Client: The target is ribosomal silencing factor RsfS from Betaproteobacteria: MGPEKLAKIAVAALEDVKGRDIRAFNVRKMTALFDKVIIASGDSNRQVRALANNVCEEVRKAGGKVYSTEGGQAGEWVLVDLGAVVVHVMQPAVRQYYNLEEIWGTPQRPAPRKSPVRKTAASGTGTAARRKAR

The starting minibinder is: SKAAQRRKARRMIRRTERVLRELEKAGLSPEQQEQVDKIKEKVEDLKKEFESGSEEYKLIFHVAFFLYLQAEQILAAAQ

Predicted complex (target, then binder):
């Protein structure tokens, strides 16, 4: 199964269980080990596990392979290895602390901070509409 | 195998540490230095997890990989 289809299935599975702040990144320019990373949040250890489990279930139903899952003791962070796609499901505090996605810039207005809307990150060509867009 | 996963995780941590050492030689802005300090802190936390025997070596590898990319981005911006 190609990485694009695999990622779409994983994102849909996260949405089905009300995953928050789902972001997908193409990392093929950065590594040869996998093609995409998906990061999403759940509000509790139970929701984090449910999100990860649903990703595994929906990928298997579609004929994809789940290579492994790994999680922290409290279920605050679970990694799902789908091969070409890797999914991180995290509680918001852990996600903010590690800030794994910083390399792709901070999303505009994830909270009303001083981050100027203008793109310091987007060099004037701005990617607007963050909250409601895909 | 777990042994192979452990070796990959250790190697990724060491690659990240190498970039951080190069950053010590770079002329960093105060903002860049703050970013580097946060990355160093996370690397130390990750090393503790690595030595703890948890065997979550894929998770450790991926965290180290992202910290490596963040450090490399700062190094590239600093020249």
């Amino acid at each position: 199964m190609g990485p694009e289809k695999l990622a779409k299935i994983a994102v849909a599975a996260l949405e089905d269980v009300k995953g928050r702040d789902i972001r997908a990144f193409n990392v093929r320019k950065m590594t040869a080990l996998f093609d995409k990373v998906i990061i999403a949040s759940g509000d509790s250890n139970r929701q984090v596990r449910a999100l990860a489990n649903n990703v595994c279930e929906e990928v298997r139903k579609a004929g994809g392979k789940v290579y492994s899952t790994e999680g922290g003791q409290a279920g605050e962070w679970v990694l799902v290895d789908l091969g070409a796609v890797v999914v991180h499901v995290m509680q918001p505090a852990v996600r903010q602390y590690y800030n794994l996605e910083e390399i792709w810039g901070t999303p505009q207005r994830p909270a009303p901070r001083k981050s100027p809307v203008r793109k310091t990150a987007a060099s004037g060509t701005g990617t607007a509409a963050r909250r409601k867009a895909r | 195998s777990k042994a192979a996963q452990r070796r990959k995780a250790r190697r990724m941590i060491r690659r990240t540490e190498r970039v951080l050492r190069e950053l010590e030689k770079a002329g960093l802005s105060p903002e860049q230095q703050e970013q580097v300090d946060k990355i160093k802190e996370k690397v130390e936390d990750l090393k503790k997890e690595f030595e703890s025997g948890s065997e979550e070596y894929k998770l450790i590898f991926h965290v180290a990989f992202f910290l490596y990319l963040q450090a490399e981005q700062i190094l590239a911006a600093a020249q």

Consultant: All structures and binding effects here are computed, not measured.

Client: I'm thinking about Q73N for the binder. Worth it?

Consultant: Probably not; binding is predicted to fall. Gln73, in the binder's third helix, rests against target Ile103. Asparagine keeps the amide but is a carbon shorter, which probably explains why it only grazes that residue.

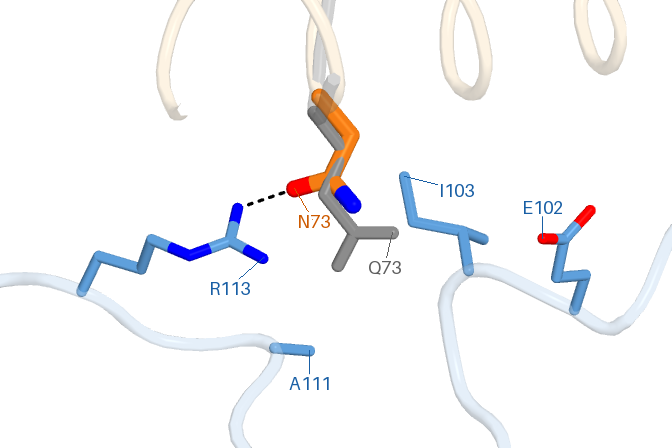
Q73N near target Glu102 and Ile103, with the old side chain gray, the new one orange and target residues blue. Dashes in these pictures mark polar contacts in a single prediction; the discussion ignores those that don't recur across predictions.

Client: Does the F65W variant lose or gain affinity relative to the starting design?

Consultant: It gains a great deal of predicted affinity. Phe65, in the binder's third helix, lies against target Thr31 and Phe34. Tryptophan keeps both and reaches target Val27 and Val37, so its larger ring seems to fill this hydrophobic patch better. Binder Gln70 also gains a hydrogen bond to the backbone of target Tyr98. This variant becomes the parent, the design that further changes build on.

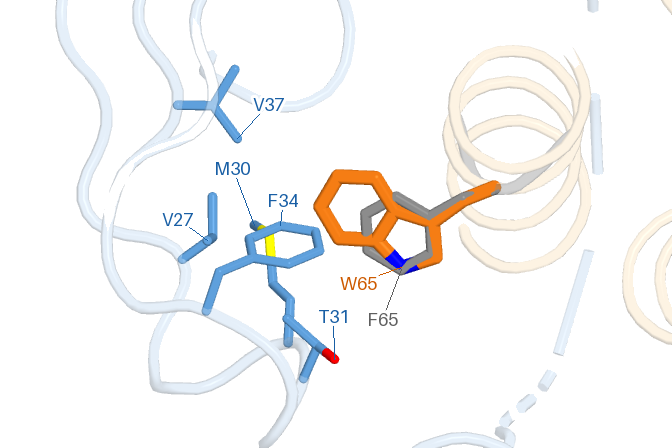
F65W among target Val27, Thr31, Phe34 and Val37, with the old binder laid onto the new pose.

Client: Does Q5I/Q70V favour binding or disfavour it?

Consultant: It strongly disfavours predicted binding. In the parent, first-helix Gln5 only brushes target Glu70, while third-helix Gln70 hydrogen-bonds to the target backbone at Tyr98 and Asn99 and touches target Ile103. Valine's side chain cannot make those bonds, a plausible cause, but the changes come together and the variant has no reliable modelled placement.

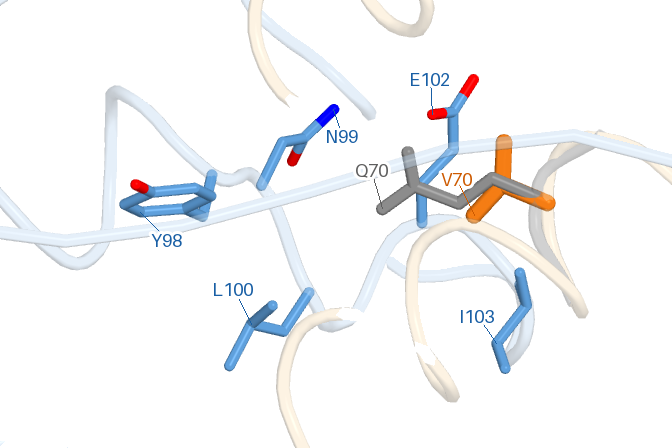
Q70V laid onto the parent's pose, near target Tyr98, Asn99 and Ile103.

Client: After K58H/F66W, does the binder bind more or less avidly?

Consultant: Much less avidly, by prediction. In the binder's third helix, Lys58 forms a salt bridge with target Asp81 and a hydrogen bond with target Ser68. Histidine hydrogen-bonds to the aspartate instead and loses the serine. Replacing binder Phe66 with tryptophan trades target His88 and Trp104 for Val37 and Ile39. Either the lost charge or the bulkier ring could be responsible.

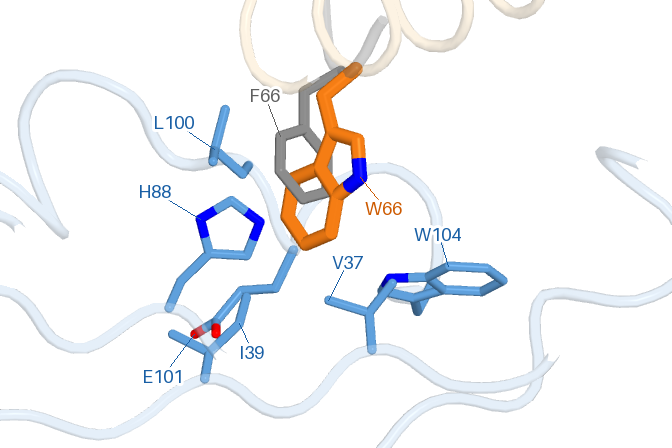
F66W among target Val37, Ile39, His88, Leu100 and Trp104.

Client: Is V63F/Q73M worth making?

Consultant: Probably not; binding is predicted to fall sharply. Both third-helix positions keep their partners: binder Phe63 meets target Trp77 and Tyr98, and binder Met73 meets target Ile103. But the binder shifts, its Trp65 leaves target Val37, and its Gln70 loses the bond to target Asn99. Phenylalanine may be too bulky, though this round does not isolate it.

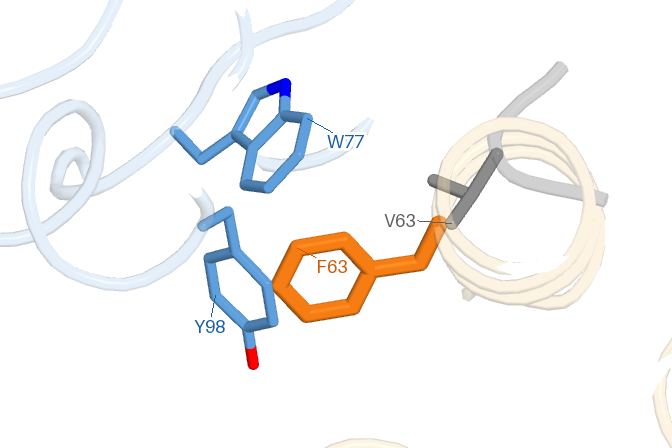
V63F beside target Trp77 and Tyr98.

Client: Does D45E/L59I lose or gain affinity against the parent?

Consultant: It loses predicted affinity. Asp45, in the binder's second helix, hydrogen-bonds to target Tyr97, which glutamate scarcely contacts here. In the third helix, binder Ile59 keeps leucine's contacts with target Trp77 and Leu79. The binder moves, however, separating its Lys42 from target Tyr98 and breaking the bond from its Glu56 to target Gly71. This round alone cannot assign the blame.

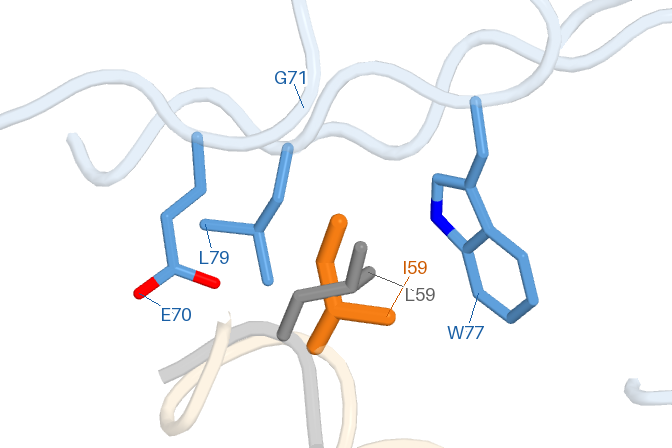
L59I near target Glu70, Gly71, Trp77 and Leu79.

Client: Does Q35K/D45E favour binding or disfavour it?

Consultant: It favours predicted binding and becomes the parent. Gln35, in the binder's second helix, hardly reaches target Glu102, whereas lysine forms a salt bridge with it. Binder Glu45 keeps the hydrogen bond to target Tyr97 this time, and in the shifted pose binder His62 gains one to target His88. The new charge pair is a plausible reason, but neither change is tested alone.

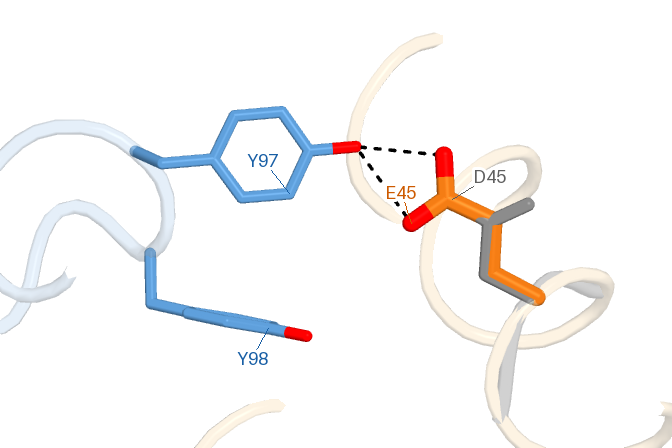
D45E beside target Tyr97 and Tyr98, with the old binder laid onto the new pose.

Client: With A4R, is binding more or less avid?

Consultant: Apparently neither; predicted binding looks about the same. Position 4, in the binder's first helix, makes no lasting target contact as alanine or arginine. The change is not kept.

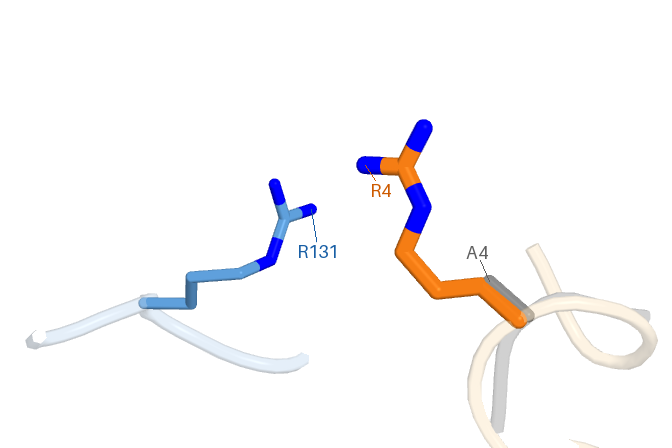
A4R with target Arg131.

Client: Would M12Q/V63P be worthwhile?

Consultant: Not for binding; little difference is expected. Binder position 12, in the first helix, has no consistent target partner either way. Binder Pro63 keeps target Trp77 but loses Tyr98. As the pose adjusts, binder Lys42 gains a bond to the backbone of target Tyr98, while binder Glu45 and His62 lose their hydrogen bonds. Gains and losses may cancel, and the parent stays.

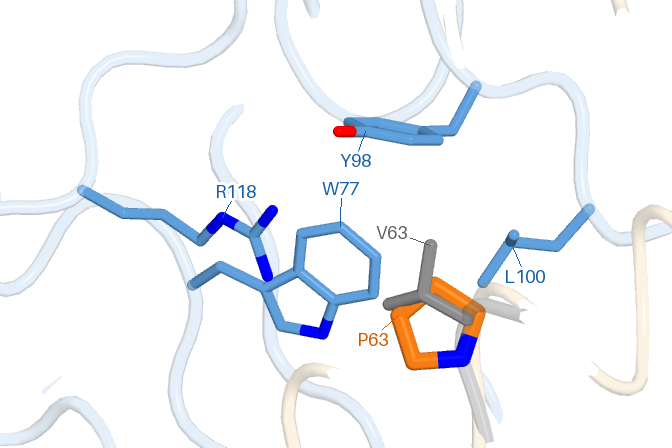
V63P near target Trp77 and Tyr98, with the old binder laid onto the new pose.

Client: Does H62D lose or gain affinity?

Consultant: It loses a great deal of predicted affinity. His62, in the binder's third helix, nestles among target Phe34, Leu79, Val86 and His88. Aspartate still touches and hydrogen-bonds to the target histidine but gives up the rest. A small, charged group probably suits this largely nonpolar pocket poorly.

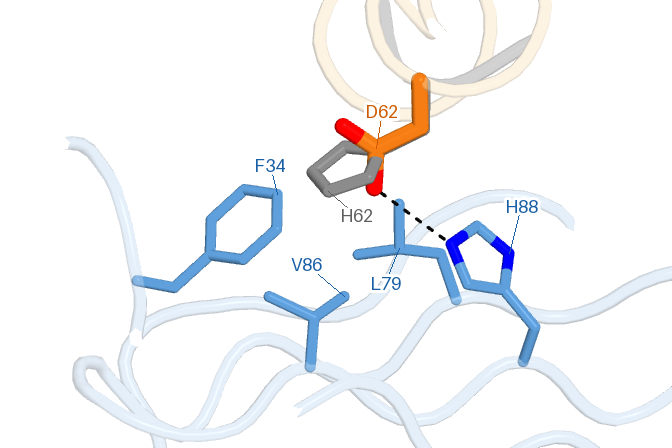
H62D among target Phe34, Leu79, Val86 and His88.

Client: Is binding favoured or disfavoured by F61M/Q70E?

Consultant: Disfavoured, the prediction says. In the binder's third helix, Met61 touches target Leu33 as phenylalanine does. Binder Glu70 still bonds to target Asn99, but loses the backbone bond to target Tyr98 and brings negative charge near target Glu102. Repulsion and the loss of glutamine's hydrogen-bond donor may both matter, though F61M could contribute.

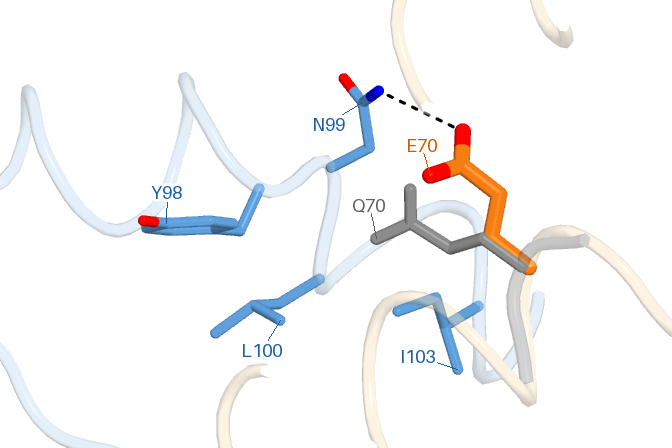
Q70E near target Tyr98, Asn99 and Ile103.

Client: After K42T, does the binder hold on more or less avidly?

Consultant: Far less avidly, as modelled. Lys42, in the binder's second helix, lies along target Tyr97 and Tyr98 and hydrogen-bonds to the former's backbone. Threonine, probably too short for that job, touches only the latter. The binder shifts, and its Phe66 comes away from target Trp77 and Ile103.

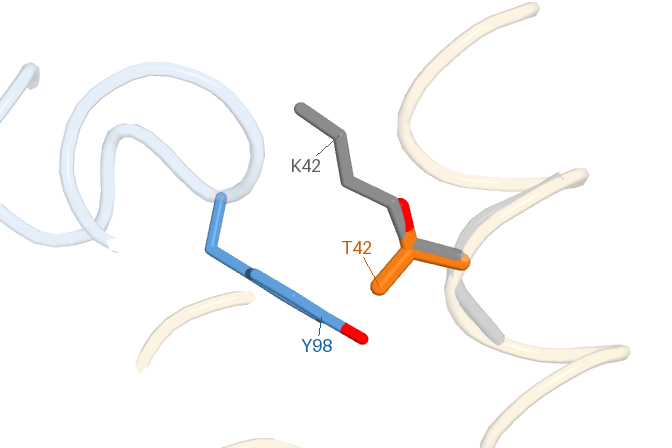
K42T beside target Tyr98, with the old binder laid onto the new pose.

Client: I'm considering W65M/Q73N. Worth it?

Consultant: Probably not; a steep fall in binding is predicted. The parent's Trp65 covers target Val27, Thr31, Phe34 and Val37, and its Gln73 now bonds to the backbone of target Ile103. The variant cannot be placed reliably, so its contacts are unknown, but earlier rounds suggest that both smaller side chains could cost something.

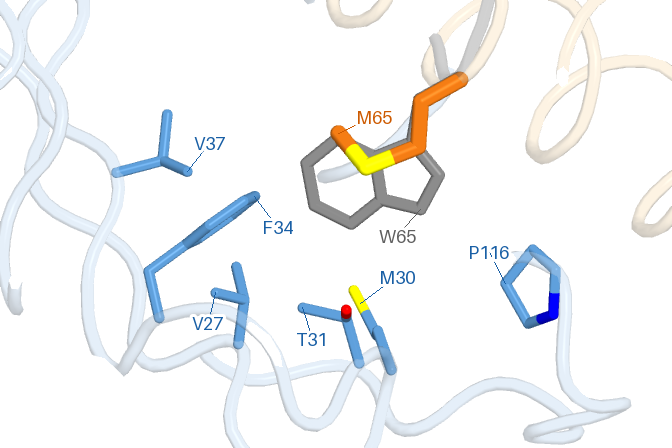
W65M laid onto the parent's pose, near target Val27, Thr31, Phe34 and Val37.

Client: Does K42Y/Y57F gain affinity or lose it?

Consultant: It loses predicted affinity heavily. Binder Tyr42 touches target Tyr97 but lacks lysine's backbone bond and its contact with target Tyr98. Binder Glu45 loses its hydrogen bond too. Binder position 57, in the third helix, bonds to target Glu70 through its own backbone with either residue, so suspicion falls on K42Y, without proof.

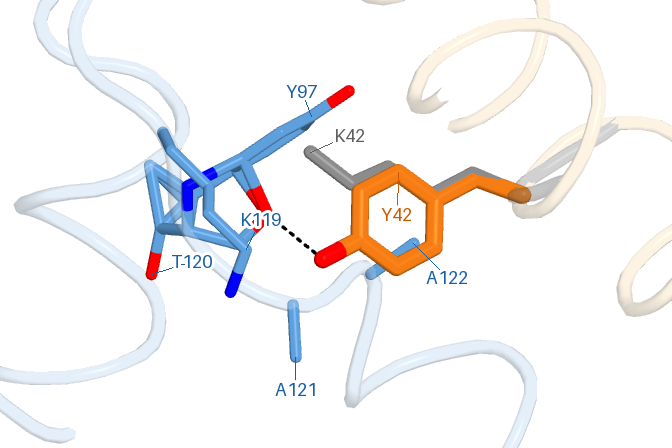
K42Y near target Tyr97, with the old binder laid onto the new pose.

Client: Does Q73V favour or disfavour binding?

Consultant: It is predicted to disfavour it strongly. Valine touches target Ile103 but cannot replace glutamine's hydrogen bond to that residue's backbone. Binder His62 also loses its bond to target His88, and binder Phe66 loses target Trp77 and Ile103. The position seems to need both reach and a polar tip.

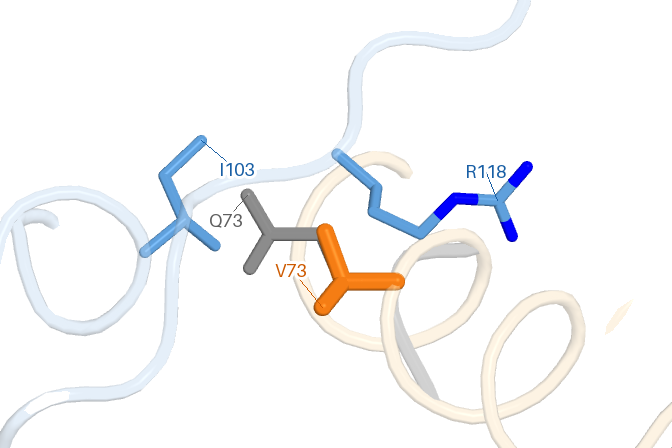
Q73V near target Ile103, with the old binder laid onto the new pose.

Client: Is binding more or less avid after K58A/Q70V?

Consultant: Much less avid, by prediction. The changes remove the side-chain groups that link binder Lys58 to target Ser68 and Asp81, and binder Gln70 to the target backbone at Tyr98 and Asn99. Losing these polar anchors is a likely cause, but there is no trustworthy pose, and their effects cannot be separated.

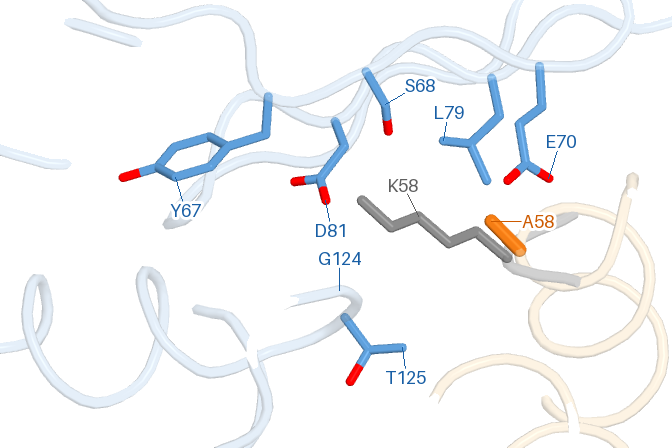
K58A laid onto the parent's pose, near target Ser68, Glu70 and Asp81.

Client: Is K42W worth a try?

Consultant: Probably not; binding is expected to drop sharply. Tryptophan still lies against target Tyr97 and Tyr98 and hydrogen-bonds to the former, but no longer to its backbone. Binder Trp65 gains target Trp104, while binder His62 loses its bond to target His88. Threonine and tyrosine also forfeit lysine's backbone bond, which suggests that its long, amine-tipped chain matters here.

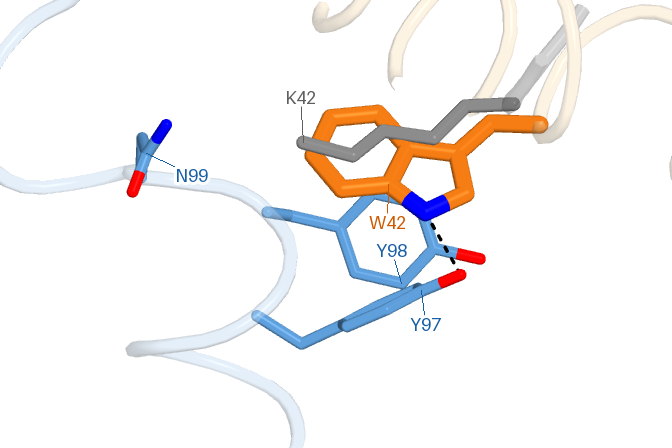
K42W beside target Tyr97, Tyr98 and Asn99.

Client: Does E45F lose or gain affinity relative to the parent?

Consultant: It loses predicted affinity. Binder Glu45 hydrogen-bonds to target Tyr97, whereas phenylalanine only skims target Tyr98 in a shifted pose. The ring apparently finds too little packing to repay the lost bond.

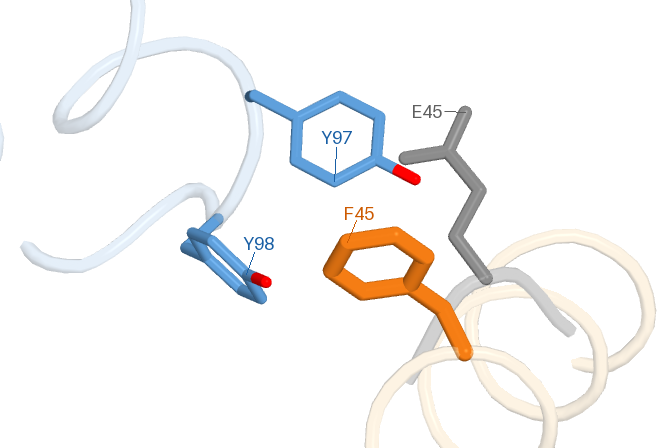
E45F beside target Tyr97 and Tyr98.

Client: Which design comes out best overall?

Consultant: The one carrying Q35K/D45E/F65W, predicted to bind far better than the start, with a confidently modelled interface: SKAAQRRKARRMIRRTERVLRELEKAGLSPEQQEKVDKIKEKVEELKKEFESGSEEYKLIFHVAWFLYLQAEQILAAAQ

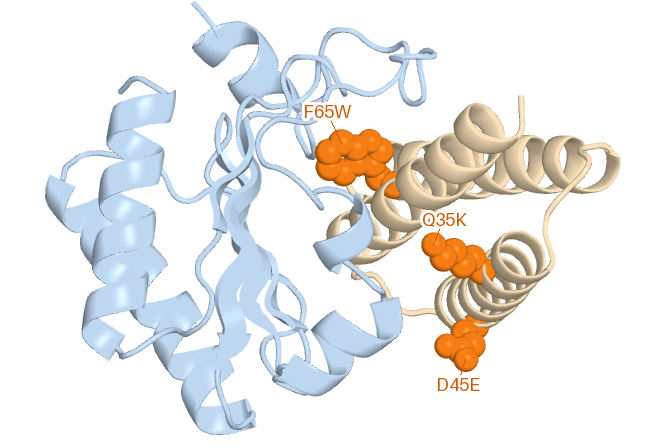
The final complex, with the target pale blue, the binder pale orange and the Q35K/D45E/F65W side chains as orange spheres.

Client: What does this target want from a binder?

Consultant: The predictions favour a largely hydrophobic face on the binder's third helix. Binder Trp65, the clearest single gain, covers the target patch around Phe34 and Val37. Binder His62 fills the pocket by target His88, and binder Phe66 lies against target Leu100 and Trp104. The binder's Leu59, Phe61, Val63 and Leu69 complete that face.

Around it, they favour long polar side chains on the binder: Lys58 for target Asp81, and Lys42, Gln70 and Gln73 for the target backbone between Tyr97 and Ile103. Binder Lys35 and Glu45, favoured as a pair, meet target Glu102 and Tyr97.

On the binder, they argue against shortening those anchors or making them hydrophobic, and against aspartate at 62. Glutamate at 70 and extra bulk at 63 or 66 also look unfavourable, though that evidence comes only from paired changes.